Redesigning an antibody Fv against a CBM2 domain

The target was a CBM2 domain-containing protein from Actinomycetes, possibly just one domain of it: MINQWPGGFQGEVTVTAGTSAVNGWTVSWTFPDGQGIAQSWSASVTSSGSSVTATNMPWNGALGAGASAAFGFIGSWSGGNGVPTVSCTAS

The starting antibody Fv: VH: EVQLVESGGGLVQPGGSLRLSCAASGFNFGYVYIHWVRQAPGKGLEWIGEISTYSSVANVHEKFKDRFTISVDKAKNSAYLQMNSLRAEDTAVYYCTRLAFDSEALLRWDVWGQGTLVTVSS VL: DIQLTQSPSSLSASVGDRVTITCRASESVIKFGVNPLQWYQQKPGKAPKLLIYAASRLQSGVPSRFSGSGSGTDFTLTISSLQPEDFATYYCQQLISYFTFGQGTKLEIK

The site ran across the target's strands, including Trp5, Glu12, Gln39, Trp41 and Ala70, and onto a loop carrying Trp59. Binder residues are marked HC (heavy chain) or LC (light chain) and numbered sequentially along each chain; unmarked residues are the target's. All structures and binding effects here were computed, not measured. Each design was compared with the template, the best design up to that point.

The first design was HC L99V + HC L107N + LC S97D. Both leucines had rested on Trp41, HC Leu107 also reached Gln39, and LC Ser97 grazed the Trp59 loop. Of the two, the template was predicted to be by far the better binder. The variant could not be placed reliably, perhaps because smaller side chains left Trp41 poorly covered.

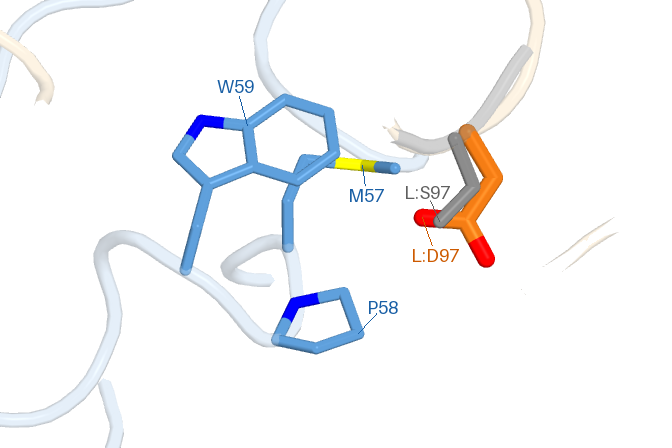
LC S97D beside Met57, Pro58 and Trp59, with the old side chain gray, the new one orange and target residues blue. Each close-up shows one of several predicted models, with close polar atoms joined by dashes; the text goes by what most predictions agree on, which may be fewer bonds.

HC Y54L + HC L99A replaced a tyrosine lying against Ile2 and the leucine on Trp41. With these in place, the modelled binder badly underperformed the template. No convincing complex emerged; both changes removed hydrophobic surface, so either could have been responsible.

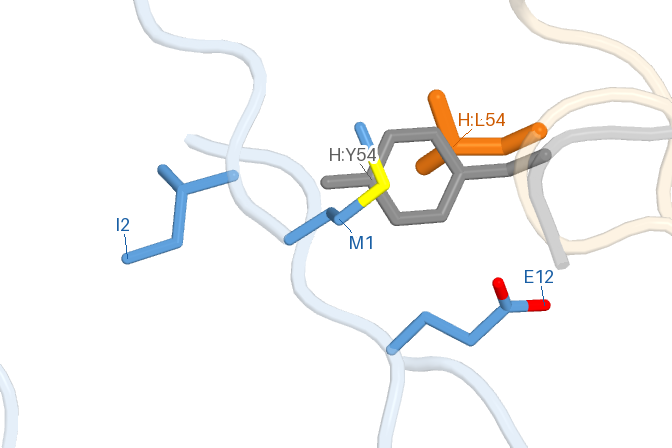
HC Y54L near Met1, Ile2 and Glu12.

In HC Y33R + HC L107M, the outgoing tyrosine had hydrogen-bonded to Glu12, and both old residues touched Trp41. I read the prediction as a large loss. HC Arg33 formed a salt bridge with Glu12 and bonded to the Ala70 backbone, but HC Met107 missed Gln39, and LC Lys31 lost its hold there too. The salt bridge may not have repaid the cost of burying charge and loosening Gln39.

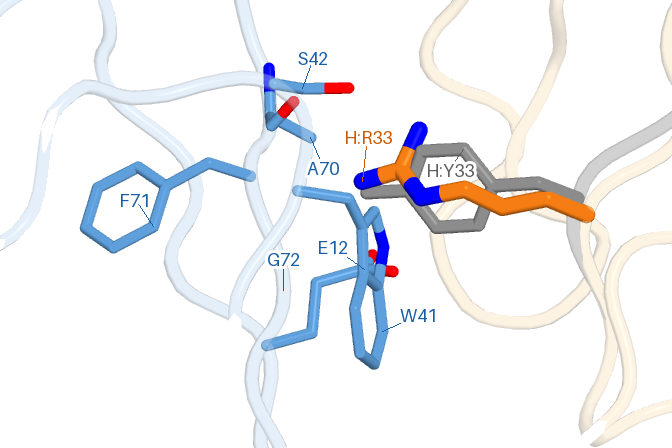
HC Y33R among Glu12, Trp41 and Ala70.

HC L99F + HC L107Y put aromatics in place of the two leucines on Trp41. This variant performed worse than the template in the prediction. Both rings touched Trp41, HC Tyr107 bonded to the Ser40 backbone, and HC Tyr33 gained a bond to Trp41. Those contacts do not explain the loss, though crowding might.

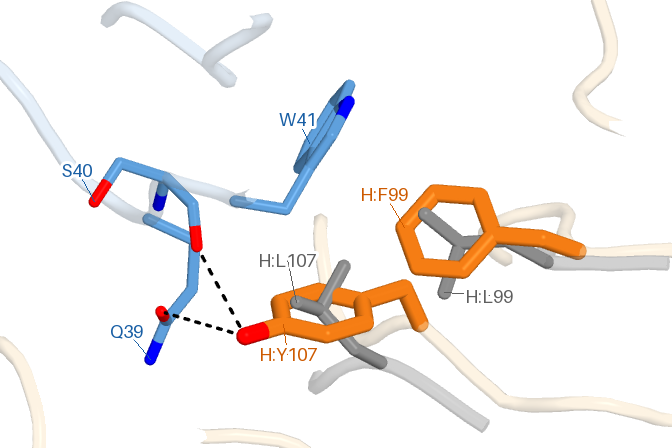
HC L107Y + HC L99F beside Gln39, Ser40 and Trp41.

Next came HC Y33M + HC E50N, replacing hydrogen-bond partners of Glu12 and of Ser42 and Trp59, respectively. The pair hurt predicted binding severely, leaving no trustworthy arrangement. Methionine cannot replace a hydroxyl, and the shorter asparagine may have fallen short of the glutamate's partners.

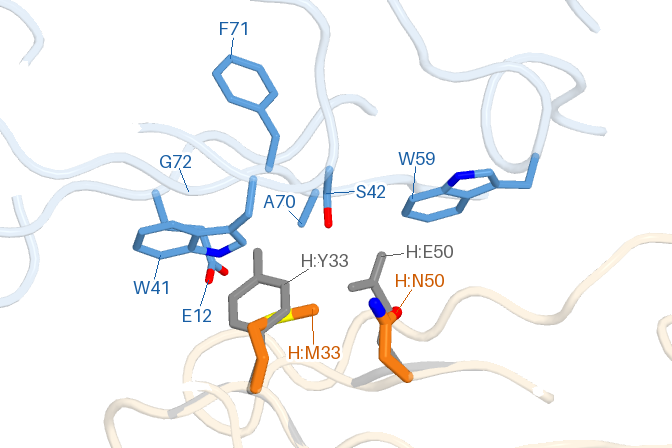
HC Y33M + HC E50N near Glu12, Trp41, Ser42 and Trp59.

HC S52N + HC L99Y + LC I96T altered a serine bonded to Glu12, the leucine on Trp41 and an isoleucine skimming Met57 and Trp59. When these were made, expected binding fell steeply. The binder found no dependable position, so any reason is a guess; two larger side chains may not have fitted.

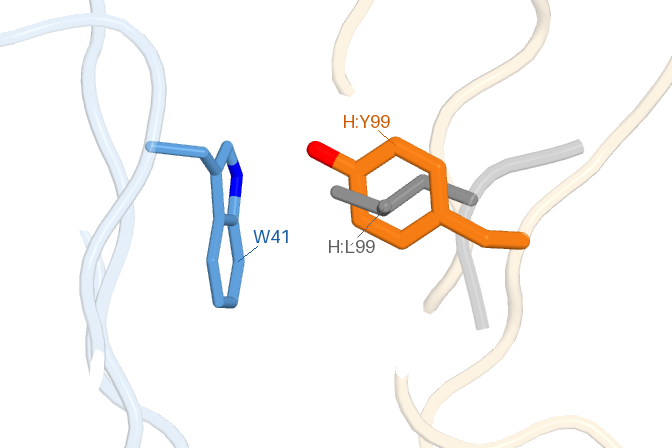
HC L99Y beside Trp41, with the variant laid onto the template's pose.

HC E50M + HC L99V changed the glutamate bonded to Ser42 and Trp59, along with the leucine on Trp41. The template was the much stronger predicted binder, and the variant's placement was uncertain. Losing the carboxylate's bonds and shortening the leucine were both plausible causes.

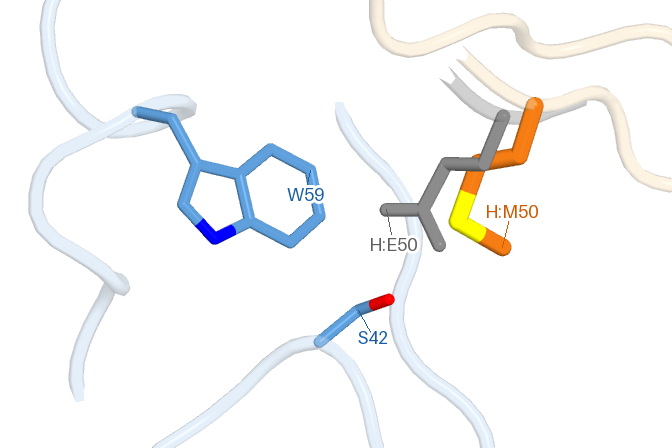
HC E50M near Ser42 and Trp59.

HC L99F + HC F101M changed CDR-H3 where it met Trp41 and, through the phenylalanine, Trp5 and Ile74. So altered, the binder was predicted to underperform the template. Both new residues kept those partners, but HC Tyr31 lost its backbone bond to Gln10, suggesting a small shift in fit.

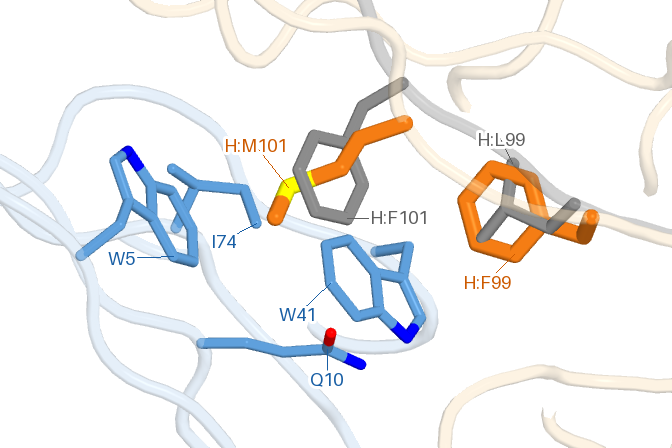
HC F101M + HC L99F with Trp5, Gln10, Trp41 and Ile74.

HC S55G + LC S97N replaced one serine bonded to Glu12 and another at the fringe of the Trp59 loop. As I see it, this was a non-event for predicted binding. HC Gly55 reached Glu12 through its backbone and LC Asn97 settled against Met57 and Pro58, while HC Tyr33 traded Glu12 for the Phe71 backbone. Gains and losses may have cancelled.

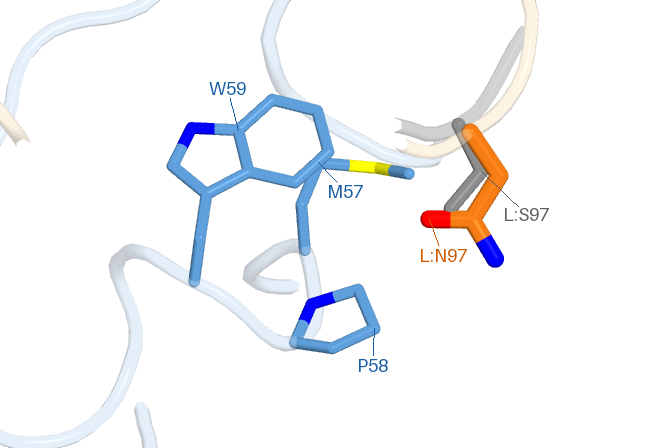
LC S97N beside Met57, Pro58 and Trp59.

HC Y33L + HC E50I put aliphatic side chains where polar groups had engaged Glu12, Ser42 and Trp59. The variant fared worse than the template in the model. The new residues lay against Trp41 and Trp59, respectively, but the old hydrogen bonds vanished, as did the one from HC Asn59 to Ala70. Hydrophobic contact alone was apparently insufficient here.

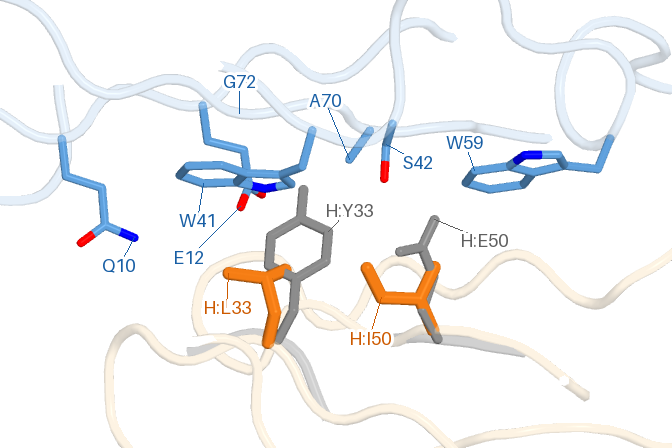
HC Y33L + HC E50I among Glu12, Trp41, Ser42 and Trp59.

Then there was LC K31R + LC F99Y, where the lysine had held Gln39 and the Ser40 backbone, and the phenylalanine touched Trp59. Predicted binding was essentially unchanged. LC Arg31 added a bond to Gln39, LC Tyr99 stayed on Trp59, and LC Phe32 slipped off Gln39. Both conservative changes seemed to preserve the old roles.

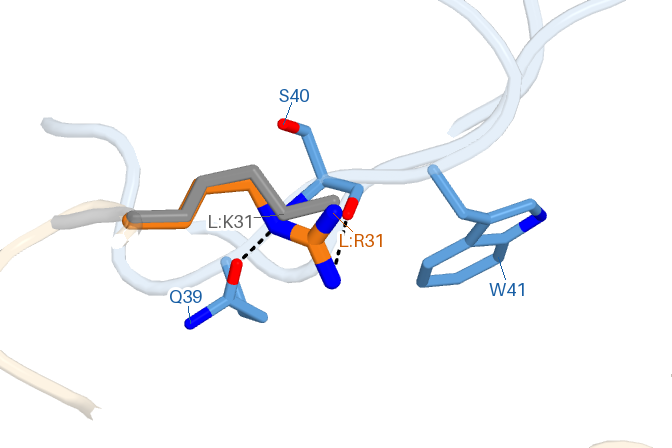
LC K31R beside Gln39, Ser40 and Trp41.

HC Y33N + LC S97T + LC Y98F changed the tyrosine spanning Glu12 and Trp41, plus two residues facing Pro58 and Trp59. With these made, computed binding went down. The LC contacts persisted, but HC Asn33 hardly reached its neighbours and HC Asn59 lost its Ala70 bond. The small asparagine probably left a gap.

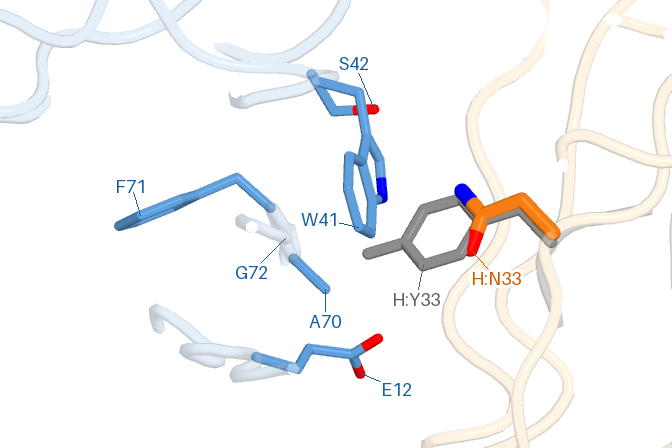
HC Y33N near Glu12, Trp41 and Ser42.

HC Y33W + HC V57I enlarged that same tyrosine and a valine lying across Ser68, Ala69 and Ala70. Of the two, the variant was the better predicted binder, and it became the template. HC Trp33 kept the Glu12 bond and Trp41 contact while spreading onto Ser42, Ala70 and Phe71; HC Ile57 additionally reached Thr14. The indole probably filled more space while retaining a hydrogen-bond donor, though the two changes cannot be credited separately.

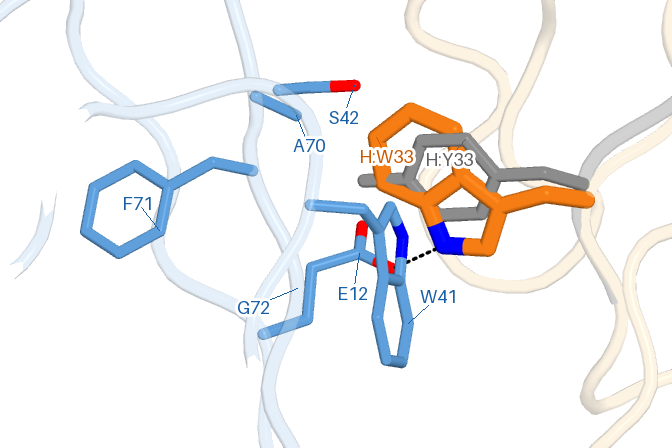
HC Y33W among Glu12, Trp41, Ser42, Ala70 and Phe71.

HC E104R + LC K31Q + LC P36L changed the lysine on Gln39 and Ser40 and two residues without lasting target contact. With these in place, the modelled binder outbound the template, and all three were carried forward. LC Gln31 added side-chain bonds to Gln39 and Ser40, and LC Leu36 leaned on Gln39. HC Phe101 also gained Gln10, and HC Ala105 gained Ala38, while HC Arg104 still had no steady partner. An amide, able to donate and accept, probably suited this uncharged polar edge.

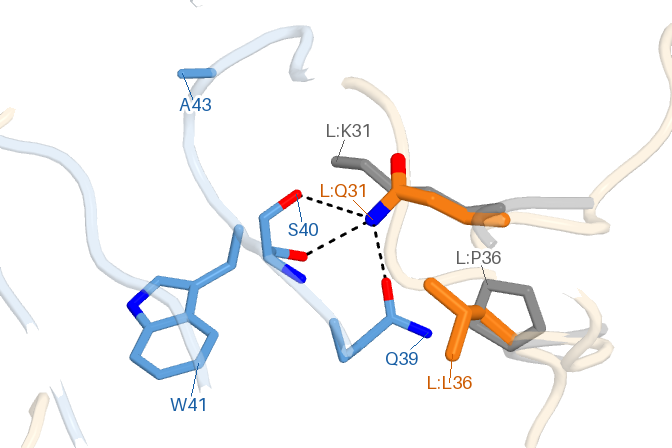
LC K31Q + LC P36L beside Gln39, Ser40 and Trp41.

HC S55K + HC L99Y + HC F101W enlarged residues contacting, in turn, Glu12, Trp41, and the patch of Trp5, Gln10 and Ile74. I took the prediction as a loss. The aromatics kept the same partners, but HC Lys55 only brushed Glu12 and formed no salt bridge. The missing hydrogen bond or the extra bulk could have been the cost.

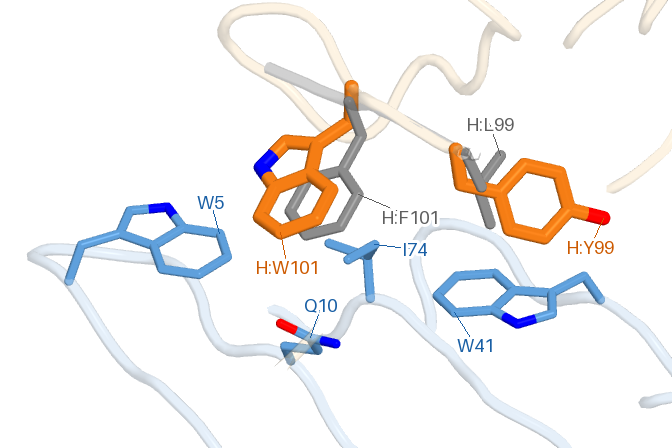
HC F101W + HC L99Y with Trp5, Gln10, Trp41 and Ile74.

HC N59S + HC S103I + LC Q31H replaced an asparagine touching Asn60 and the Ala70 backbone, a serine grazing Trp5, and the glutamine on Gln39 and Ser40. The variant was predicted to perform on par with the template. HC Ser59 lost the Ala70 bond, HC Ile103 stayed peripheral, and LC His31 kept some bonding to both partners. The Ala70 bond therefore seemed dispensable.

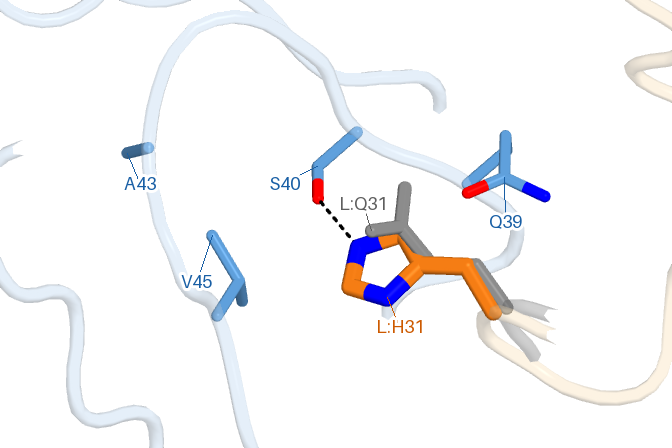
LC Q31H near Gln39, Ser40 and Val45.

Consider next HC L99Y + LC L36H, replacing leucines on Trp41 and Gln39. The pair hurt predicted binding badly. Both new rings kept those partners, but HC Trp33 lost Ser42, HC Ala105 lost Ala38, and LC Gln31 lost its backbone bond to Gln39. The rings may have nudged their neighbours out of place.

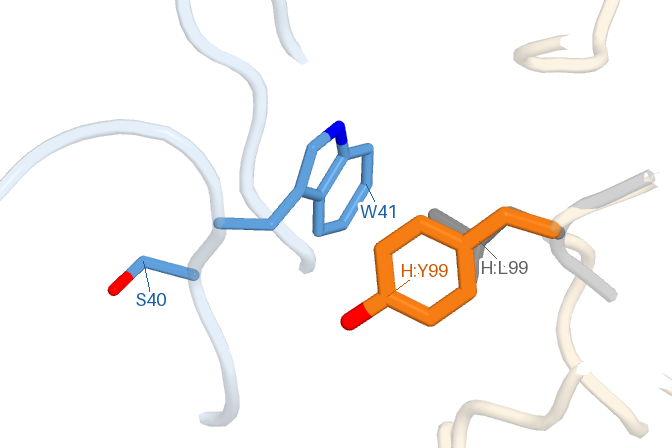
HC L99Y beside Ser40 and Trp41.

HC I57M + LC Q31L changed the isoleucine covering Thr14 and Ser68 through Ala70, and the glutamine bonded to Gln39 and Ser40. When both were made, expected binding dropped. HC Met57 missed Ala69, and LC Leu31 kept its backbone bond and contact with Gln39 but no side-chain bonds, probably a poor trade at this polar edge.

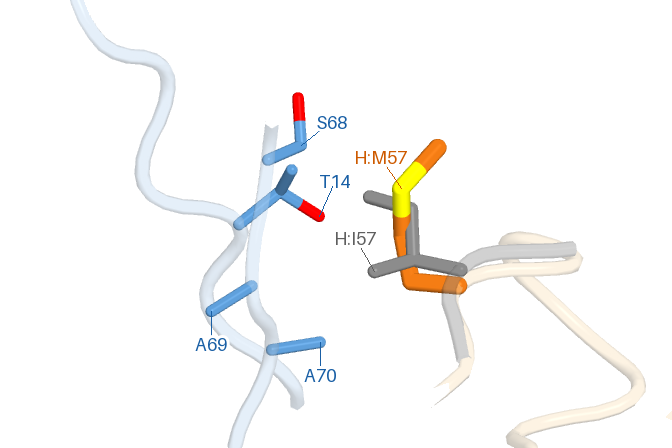
HC I57M against Thr14, Ser68, Ala69 and Ala70.

The best design overall carried HC Y33W + HC V57I + HC E104R + LC K31Q + LC P36L. It was predicted to bind far better than the start, with moderate confidence in the interface: VH: EVQLVESGGGLVQPGGSLRLSCAASGFNFGYVWIHWVRQAPGKGLEWIGEISTYSSIANVHEKFKDRFTISVDKAKNSAYLQMNSLRAEDTAVYYCTRLAFDSRALLRWDVWGQGTLVTVSS VL: DIQLTQSPSSLSASVGDRVTITCRASESVIQFGVNLLQWYQQKPGKAPKLLIYAASRLQSGVPSRFSGSGSGTDFTLTISSLQPEDFATYYCQQLISYFTFGQGTKLEIK

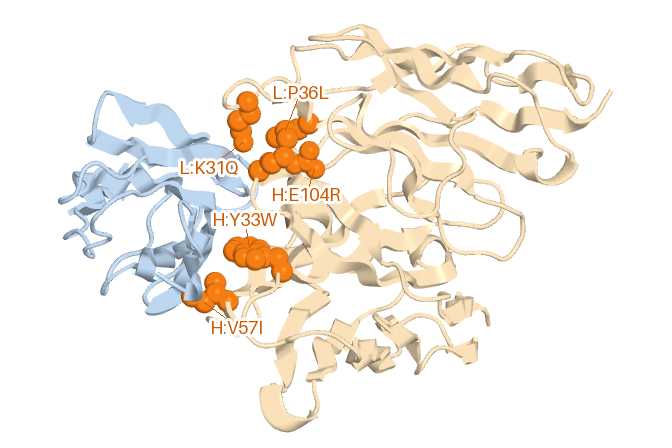
The final complex, with the target pale blue, the binder pale orange and changed side chains as orange spheres.

What did this target want? Since changes always came in groups, each preference is an inference. The predictions favored a large aromatic donor at HC 33, spanning Glu12 and Trp41, and leucines at HC 99 and HC 107 against Trp41. They favored glutamate at HC 50 for Ser42 and Trp59, small hydrogen-bonding residues at HC 52 and HC 55 around Glu12, and a branched aliphatic at HC 57. At Gln39 and Ser40, they favored a polar side chain at LC 31 with leucine at LC 36. Aromatics remained at HC 101 against Trp5 and Ile74, and at LC 98 and LC 99 against Trp59.

The predictions argued against shrinking or enlarging HC Leu99, since every design that did so lost ground. They also disfavored stripping hydrogen-bonding groups from HC 33, HC 50 or LC 31, and adding positive charge merely because Glu12 was nearby.